# A helical minibinder against a YbjN domain-containing protein

The site on this YbjN domain-containing protein posed a problem of mixed chemistry. Its helices and loops carried many carboxylates, interspersed with histidines, threonines, tyrosines and aliphatic side chains. A partner had to cover the nonpolar surfaces while compensating the charged and polar groups for any water they lost.

The target sequence was: MIDVATLQRWTEEIGYRTELVKPSTLRIYPLEEGVVALPAFYVQCTENWVVLSMFGVLDPIEAPSAAAEGAVSLPLVEDTGQAFDLLRHLLEANRDMRVAKFALDDRGEILLCAELPTESLDRSEFADAVERIIEYATTYRHTLLGAGI

The starting binder, 93 residues long, was: PSIEELERMIRELRRIAGEYVDEEQKKLTEEYLEAVKKIKDPKKKAHHMMIFERFLDLAIAVIKSKKMKKRRKERIIETAFNFLRIALRRAQQ

Here is the predicted structure of the unmutated complex.
Amino acid sequence: MIDVATLQRWTEEIGYRTELVKPSTLRIYPLEEGVVALPAFYVQCTENWVVLSMFGVLDPIEAPSAAAEGAVSLPLVEDTGQAFDLLRHLLEANRDMRVAKFALDDRGEILLCAELPTESLDRSEFADAVERIIEYATTYRHTLLGAGI
Amino acid sequence: PSIEELERMIRELRRIAGEYVDEEQKKLTEEYLEAVKKIKDPKKKAHHMMIFERFLDLAIAVIKSKKMKKRRKERIIETAFNFLRIALRRAQQ
Repeated sequence: MIDVATLQRWTEEIGYRTELVKPSTLRIYPLEEGVVALPAFYVQCTENWVVLSMFGVLDPIEAPSAAAEGAVSLPLVEDTGQAFDLLRHLLEANRDMRVAKFALDDRGEILLCAELPTESLDRSEFADAVERIIEYATTYRHTLLGAGI
Repeated sequence: PSIEELERMIRELRRIAGEYVDEEQKKLTEEYLEAVKKIKDPKKKAHHMMIFERFLDLAIAVIKSKKMKKRRKERIIETAFNFLRIALRRAQQ
């Protein structure tokens, strides 16, 4: 049975810093490679699924601060037509992505996620999912965030 | 950005492309430039010029990165061109 300690070890072996934020949830810090700043993302280890989730891919990077309070994080698009176009674009992007996909959570927030069955999960499959989250986030954050304004 | 600036960025991308950009992808870049030039609606044209600039900026920055491993560069470039293909289809609508 895969457990969070194993996932943490694998993540750090690939070269990413991690933090255990709950008994079965890791926070992963993407490497600073100088192209696009990415939010930290999470790995939740459950009985049957390892779930990777990155929120805020299309939002500005915000530090908890008074400046972040004054610059309220608003949706990237302000009218219904732009929101619909963005969502259509994300669905089309999903057709070209493997392992990971864009989705909406219960609150309507956009996330980039991957779900891996725990049965027989190995290091290379997990590493591939981590790398795909980062690579897709890099691409779509840069191209969509700037273009949406 | 201007069409002239986009053309300059395309030349830079081709100069540094190496194995990261194949002939089909180079053709796609040319096709998008021509599609953008033909857009009559000023707002749509400006939007697609911004998209193209962002794509070119990303591709150039990724290829030039000294810290990023080759495999990651390859995957980001591949994904970026998939995005460009979507953008082209919308520019032609």

All structures and binding effects described here were computed from models of the complex, and none was measured.

In the starting model, the binder presented its third and fourth helices and the loop between them. Helix 3 lay against target Thr139, His142 and Ala147, and the loop met target Glu33 and Val35. Helix 4 ran from the acidic patch around target Glu131 and Glu135 toward target His89 and Glu92. Each mutant was made from, and compared with, the running best, initially this starting design.

## Leu58→Met/Ile76→Lys/Arg90→Met

After Leu58→Met/Ile76→Lys/Arg90→Met, the binder showed a large loss in predicted affinity relative to the running best. Leu58 had rested on target Thr139 and His142, Ile76 had lain against target Glu135 and Thr138, and Arg90 had formed a salt bridge with target Glu92.

The mutant could not be placed reliably on the target, so its new contacts were unknown. A charge in a packed position or the removal of an ion pair might have been costly, but no single mutation could be blamed. The starting design was kept.

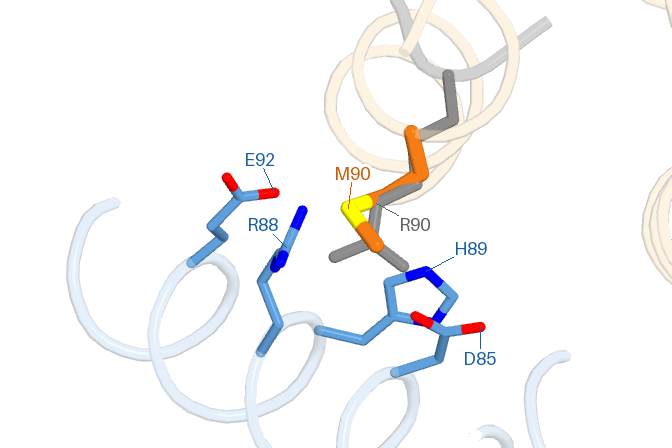
Arg90→Met near target Arg88, His89 and Glu92, with the old side chain in gray, the new one in orange and target residues in blue. In every panel, a dashed line is a polar contact in that particular model; only those that persist from model to model count as bonds in the text.

## Thr79→His/Gln92→Leu

With Thr79→His/Gln92→Leu introduced, the computed affinity held steady. In helix 4, His79 kept the threonine's contacts with target Tyr136 and Thr139 and exchanged Tyr140 for Glu135. Binder position 92 made no lasting contact as either residue. Elsewhere, binder Ser65 gained a hydrogen bond to the backbone of target Glu33, while binder Arg75 lost its salt bridge to target Asp128. These shifts may have cancelled, and neither mutation was retained.

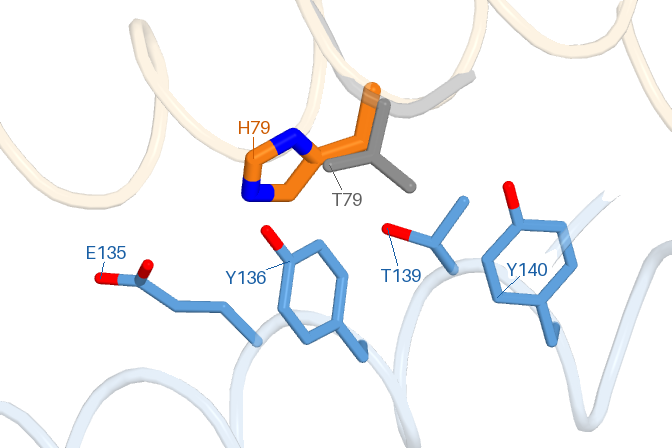
Thr79→His beside target Glu135, Tyr136, Thr139 and Tyr140.

## Met50→Lys/Ala87→Glu

Where Met50→Lys/Ala87→Glu was made, the modelled affinity climbed. Met50 in helix 3 had only grazed target Gly146 and Ala147, whereas Lys50 settled against Ala147. In helix 4, Ala87 had lacked a stable partner, and the longer glutamate reached target His89 with a hydrogen bond.

A carboxylate is a good acceptor for an imidazole NH, and the methylenes of lysine can cover a small nonpolar group, so either mutation could have contributed. The double mutant became the running best.

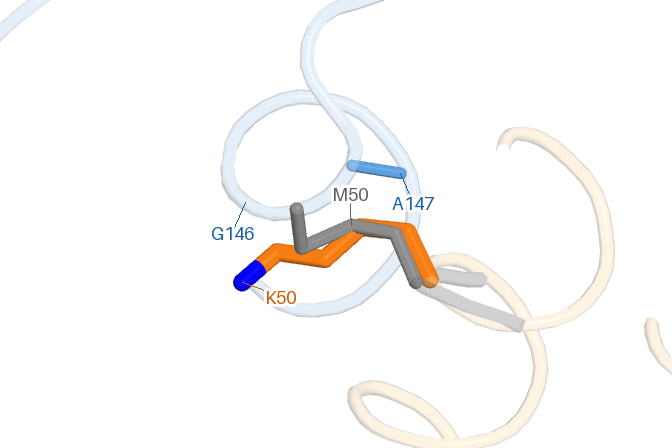
Met50→Lys beside target Gly146 and Ala147.

## Arg54→Ala

After Arg54→Ala, the binder showed parity in predicted affinity with the running best. This helix 3 arginine had hydrogen-bonded to target His142 and lain against His142, Gly146 and Ala147. Alanine gave up the side-chain hydrogen bond but kept one involving the backbone, and it touched target Thr143, Gly146 and Ala147. The guanidinium group therefore seemed to add little on balance. The mutation was not adopted from this mutant.

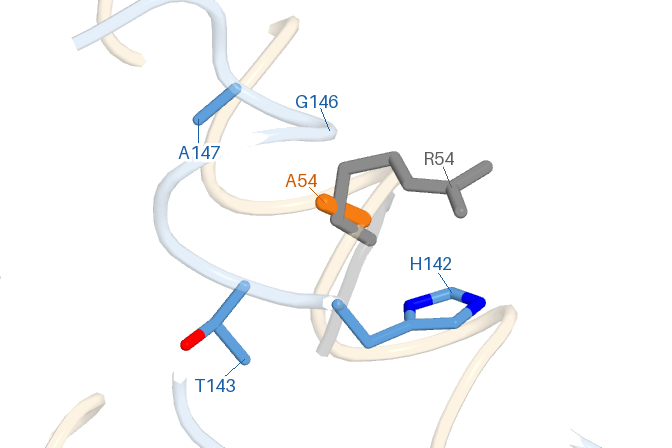
Arg54→Ala opposite target His142, Thr143, Gly146 and Ala147.

## Ile76→Val

With Ile76→Val introduced, the expected affinity for the target fell. Both side chains sat in helix 4 against target Glu135 and Thr138, so the identity of the partners did not explain the loss. Valine is one carbon smaller and may have filled the same space less completely. Isoleucine stayed.

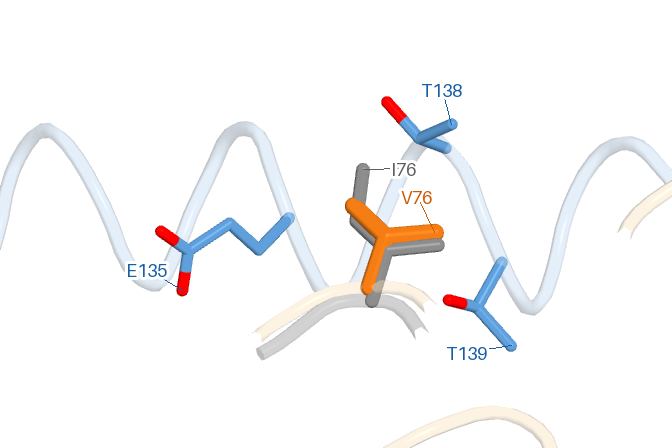
Ile76→Val against target Glu135, Thr138 and Thr139.

## Arg72→Met

Where Arg72→Met was made, the computed affinity dropped. From the beginning of helix 4, Arg72 had formed salt bridges with target Glu33, Glu131 and Glu135 and a hydrogen bond with target Tyr16. Methionine lay along target Glu131, Ile134 and Glu135 but made none of those polar interactions.

Binder Arg75 picked up a salt bridge to target Glu131, apparently without making up the difference. The acidic cluster seemed to need more than nonpolar contact, and arginine was kept.

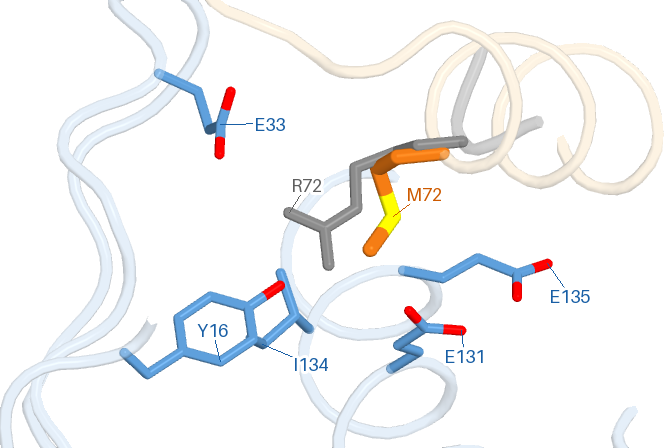
Arg72→Met among target Tyr16, Glu33, Glu131, Ile134 and Glu135.

## His47→Phe/Arg54→Ala/Arg90→Lys

After His47→Phe/Arg54→Ala/Arg90→Lys, the binder showed a gain in predicted affinity over the running best. Phe47 in helix 3 met target Ile149, as histidine had, but offered it a less polar ring. Ala54 sat against target Thr143 and Gly146 without the arginine's bonds to His142. Lys90 preserved the salt bridge to target Glu92 while losing the packing against His89.

Since Arg54→Ala alone had been neutral, the gain probably arose from one or both of the other mutations, or from the combination. All three were carried forward.

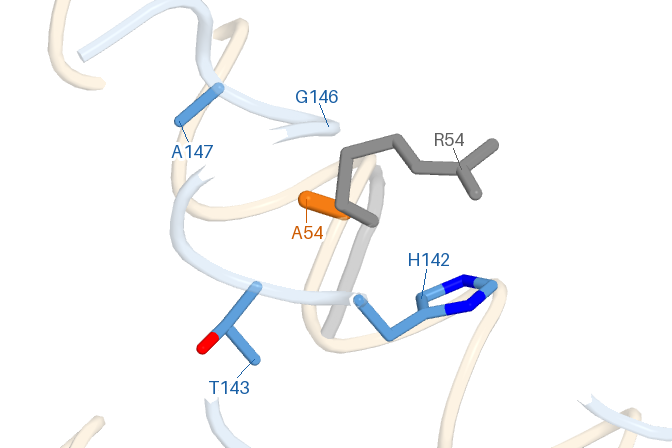
Arg54→Ala, one of the three mutations, with target His142, Thr143, Gly146 and Ala147.

## Arg72→Tyr/Asn82→Val

With Arg72→Tyr/Asn82→Val introduced, the modelled affinity fell sharply. No dependable bound arrangement emerged, leaving only the old contacts to interpret. Tyrosine lacks the charge with which Arg72 had engaged target Glu33 and Glu131, and a valine side chain cannot reproduce the hydrogen bond from Asn82, in helix 4, to target Asp96. Either deficit could have mattered, and the pair was discarded.

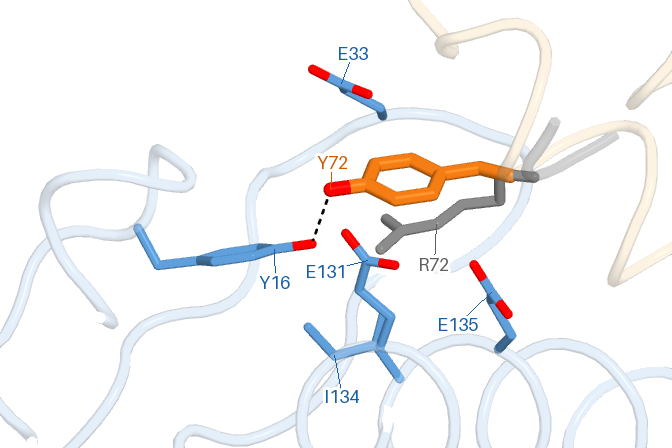
Arg72→Tyr with target Tyr16, Glu33, Glu131 and Glu135.

## Leu58→Phe/Arg72→His

Where Leu58→Phe/Arg72→His was made, the predicted affinity dropped steeply. The position of this mutant on the target was also uncertain. Phenylalanine may have been too bulky for the leucine's place against target Thr139 and His142. Histidine, shorter than arginine and mostly neutral, was unlikely to bridge the target's glutamates. The two effects could not be separated, and the running best stood.

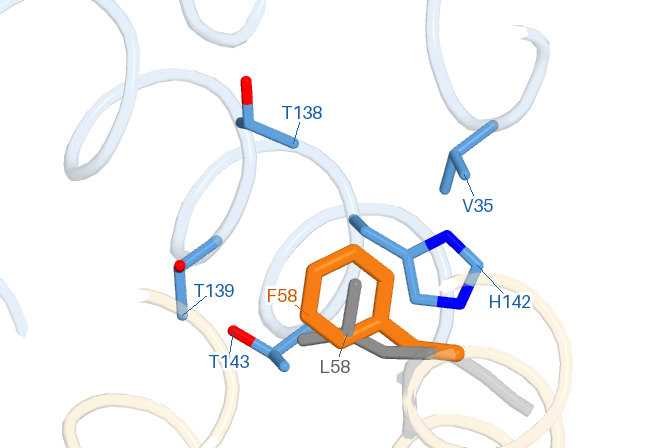
Leu58→Phe near target Val35, Thr138, Thr139, His142 and Thr143.

## Asp57→Phe/Lys67→Met

After Asp57→Phe/Lys67→Met, the binder showed a loss in computed affinity. Asp57 in helix 3 had hydrogen-bonded to target His142, whereas Phe57 found no consistent partner. In the loop, Met67 kept the lysine's contact with target Glu33 and added Glu32, but brought no positive charge to these acidic residues. The missing hydrogen bond, the missing charge or both may have outweighed the added contact. Neither mutation was kept.

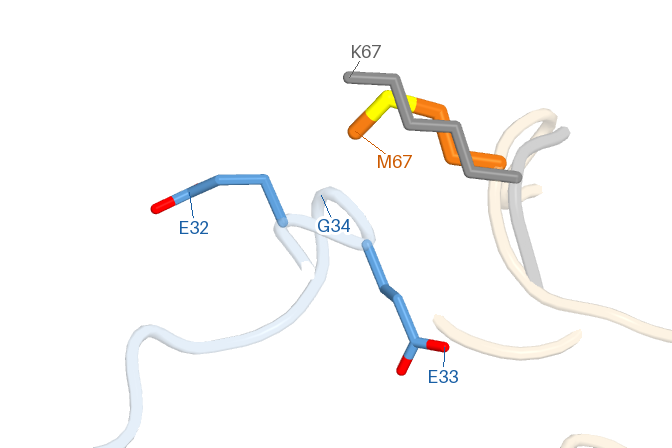
Lys67→Met beside target Glu32, Glu33 and Gly34.

## Ala61→Lys

With Ala61→Lys introduced, the predicted affinity rose. Alanine, late in helix 3, had scarcely reached target Val35, and lysine packed against it. Binder Arg72 also regained its salt bridge to target Glu135, and binder Phe83 its contact with target Tyr140.

The lysine's hydrocarbon stem probably helped to cover the valine. Its charge may also have suited the acidic target loop, although it formed no salt bridge of its own. This mutant became the running best.

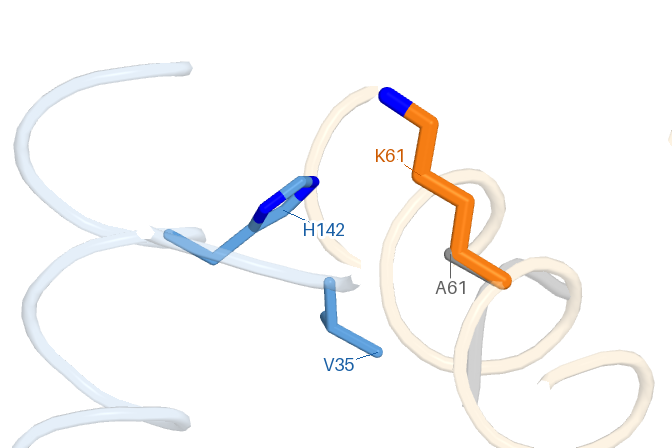
Ala61→Lys with target Val35 and His142.

## Val62→Ile/Arg75→Asn

Where Val62→Ile/Arg75→Asn was made, the modelled affinity declined. Ile62 in helix 3 touched target Val35, just as valine had. In helix 4, Asn75 replaced the arginine's salt bridges to target Asp128 and Glu135 with a hydrogen bond to Glu135. Lost charge pairing was the likelier cause, though neither mutation was examined alone. Both were dropped.

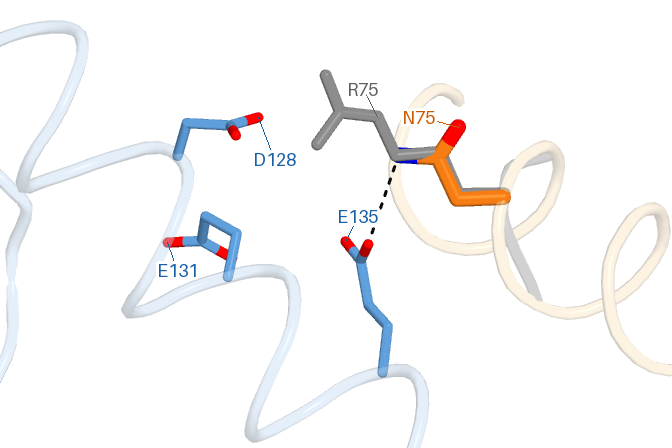
Arg75→Asn facing target Asp128, Glu131 and Glu135.

## Arg72→Thr

After Arg72→Thr, the binder showed a large loss in expected affinity. Threonine retained only packing against target Glu135. The salt bridges to target Glu33, Glu131 and Glu135 and the hydrogen bond to Tyr16 disappeared, as did the bond from binder Ser65 to the backbone of target Glu33.

Methionine had cost less, albeit in an earlier running best, which suggested that reach mattered here as well as charge. Arginine remained in place.

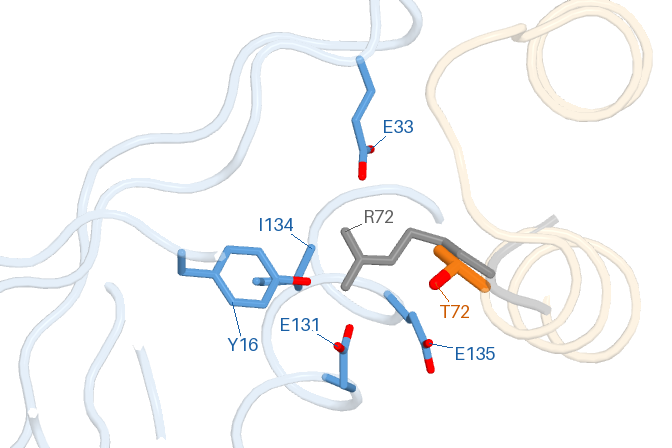
Arg72→Thr among target Tyr16, Glu33, Glu131, Ile134 and Glu135.

## Ile77→Thr

With Ile77→Thr introduced, the computed affinity was essentially unchanged. Neither side chain at this helix 4 position made sustained contact with the target, which probably explained the tolerance. Nearby, binder Arg75 gained a contact with target Arg132, and binder Met68 lost one with target Val35. The mutation was not carried forward.

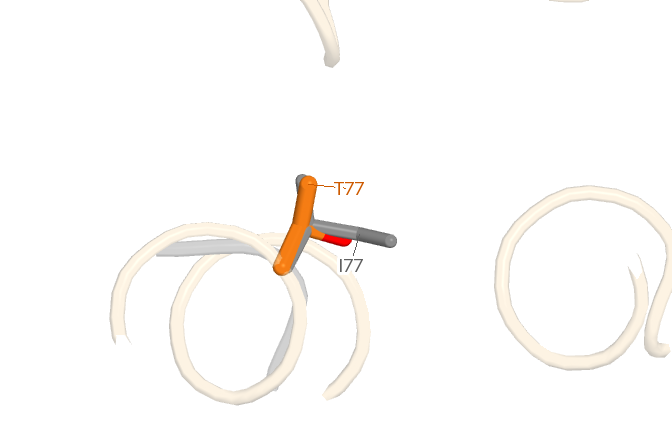
Ile77→Thr, with no target residue near enough to be drawn.

## Phe55→Val/Lys61→Gln/Thr79→Pro

Where Phe55→Val/Lys61→Gln/Thr79→Pro was made, the predicted affinity was preserved. Position 55 in helix 3 only brushed target Thr143 before and after. Gln61 made lighter contact with target Val35 than lysine had, and Pro79 kept target Tyr136 while losing Thr139 and Tyr140.

These thinner contacts did not account for the parity, particularly as proline tends to strain a helix. Opposing effects may have been hidden within the set, and the running best was left unchanged.

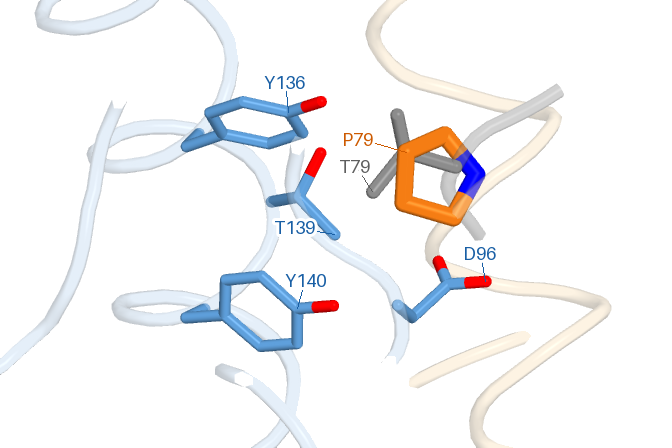
Thr79→Pro near target Asp96, Tyr136, Thr139 and Tyr140.

## Lys50→Glu/Leu58→Tyr/Lys67→Ile

After Lys50→Glu/Leu58→Tyr/Lys67→Ile, the binder showed a severe loss in modelled affinity. Lys50 had rested on target Ala147, Leu58 on target Thr139 and His142, and Lys67 on target Glu33, but the mutant gave no trustworthy complex for comparison. A large ring at position 58 may have crowded the interface, and the other mutations made the binder more negative toward an acidic partner. All three were discarded.

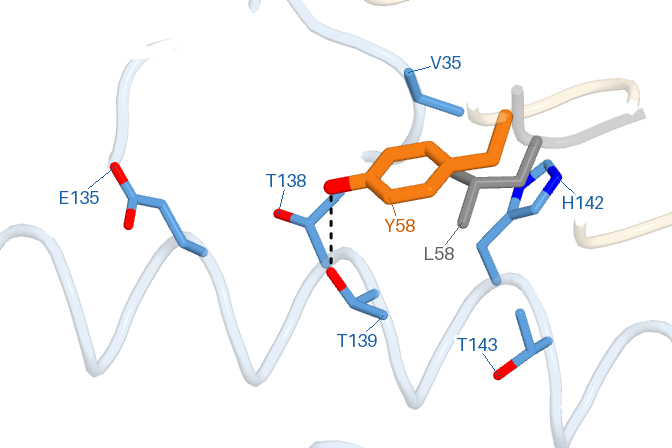
Leu58→Tyr near target Val35, Thr138, Thr139, His142 and Thr143.

## Leu58→Ile

With Leu58→Ile introduced, the predicted affinity fell. Isoleucine kept the contact with target His142 but lost Thr139. Binder Val62 also parted from target Val35, binder Ser65 from the backbone of target Glu33, and binder Arg72 from target Ile134. Because leucine and isoleucine are isomers, the result pointed to shape: branching closer to the backbone may have altered how helix 3 and the adjoining loop were seated. Leucine was retained.

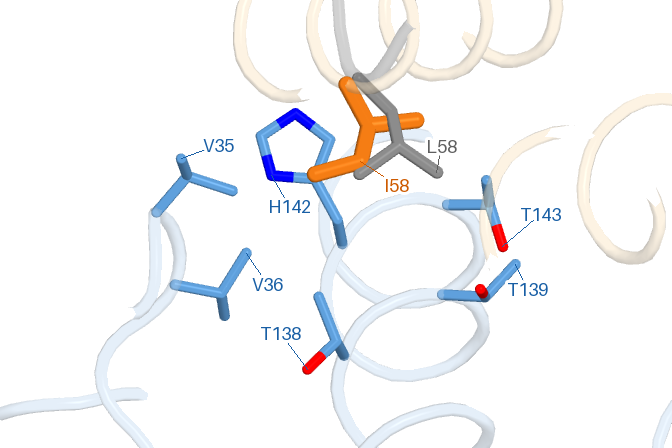
Leu58→Ile with target Val35, Thr139 and His142.

## His47→Phe/Met50→Lys/Arg54→Ala/Ala61→Lys/Ala87→Glu/Arg90→Lys

The best design overall combined these six mutations. Its predicted affinity was far above that of the starting binder, and its interface was modelled with confidence.

Its sequence was: PSIEELERMIRELRRIAGEYVDEEQKKLTEEYLEAVKKIKDPKKKAFHMKIFEAFLDLAIKVIKSKKMKKRRKERIIETAFNFLRIELRKAQQ

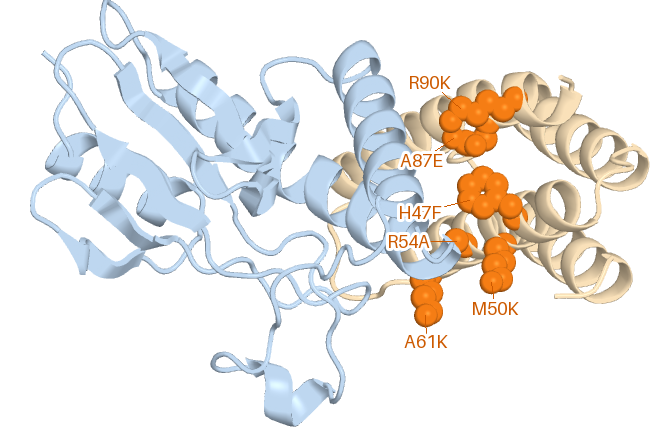
The whole final complex, with the target in pale blue, the binder in pale orange and the side chains that differ from the start as orange spheres.

## What the target asked of a binder

The predictions favored a long, positively charged side chain at the acidic cluster. The clearest case was binder Arg72, which linked target Tyr16, Glu33, Glu131 and Glu135, and every mutant that replaced it fared worse. Binder Arg75 and Lys67 appeared to suit the neighboring carboxylates, and binder Asp57, Asn82 and Glu87 supplied hydrogen bonds to target His142, Asp96 and His89, respectively. The evidence for these five came only from combined mutations.

For packing, the models favored closely fitted aliphatic residues, with leucine over isoleucine at binder position 58 and isoleucine over valine at 76. They also preferred lysine to alanine at 61, where it reached target Val35. Binder Phe47, Lys50 and Lys90 belonged to favorable combinations, and alanine sufficed at 54. Binder Phe83 covered target Tyr140, Thr143 and Leu144 but was never varied, while mutants altered at binder positions 55, 77, 79 and 92 held level.

The changes to avoid, on these predictions, were removing positive charge opposite the target's carboxylates, shrinking binder Ile76 and reshaping binder Leu58. Aromatic rings at 58 and a charge at 76 were also suspect, although each was tried only alongside other mutations.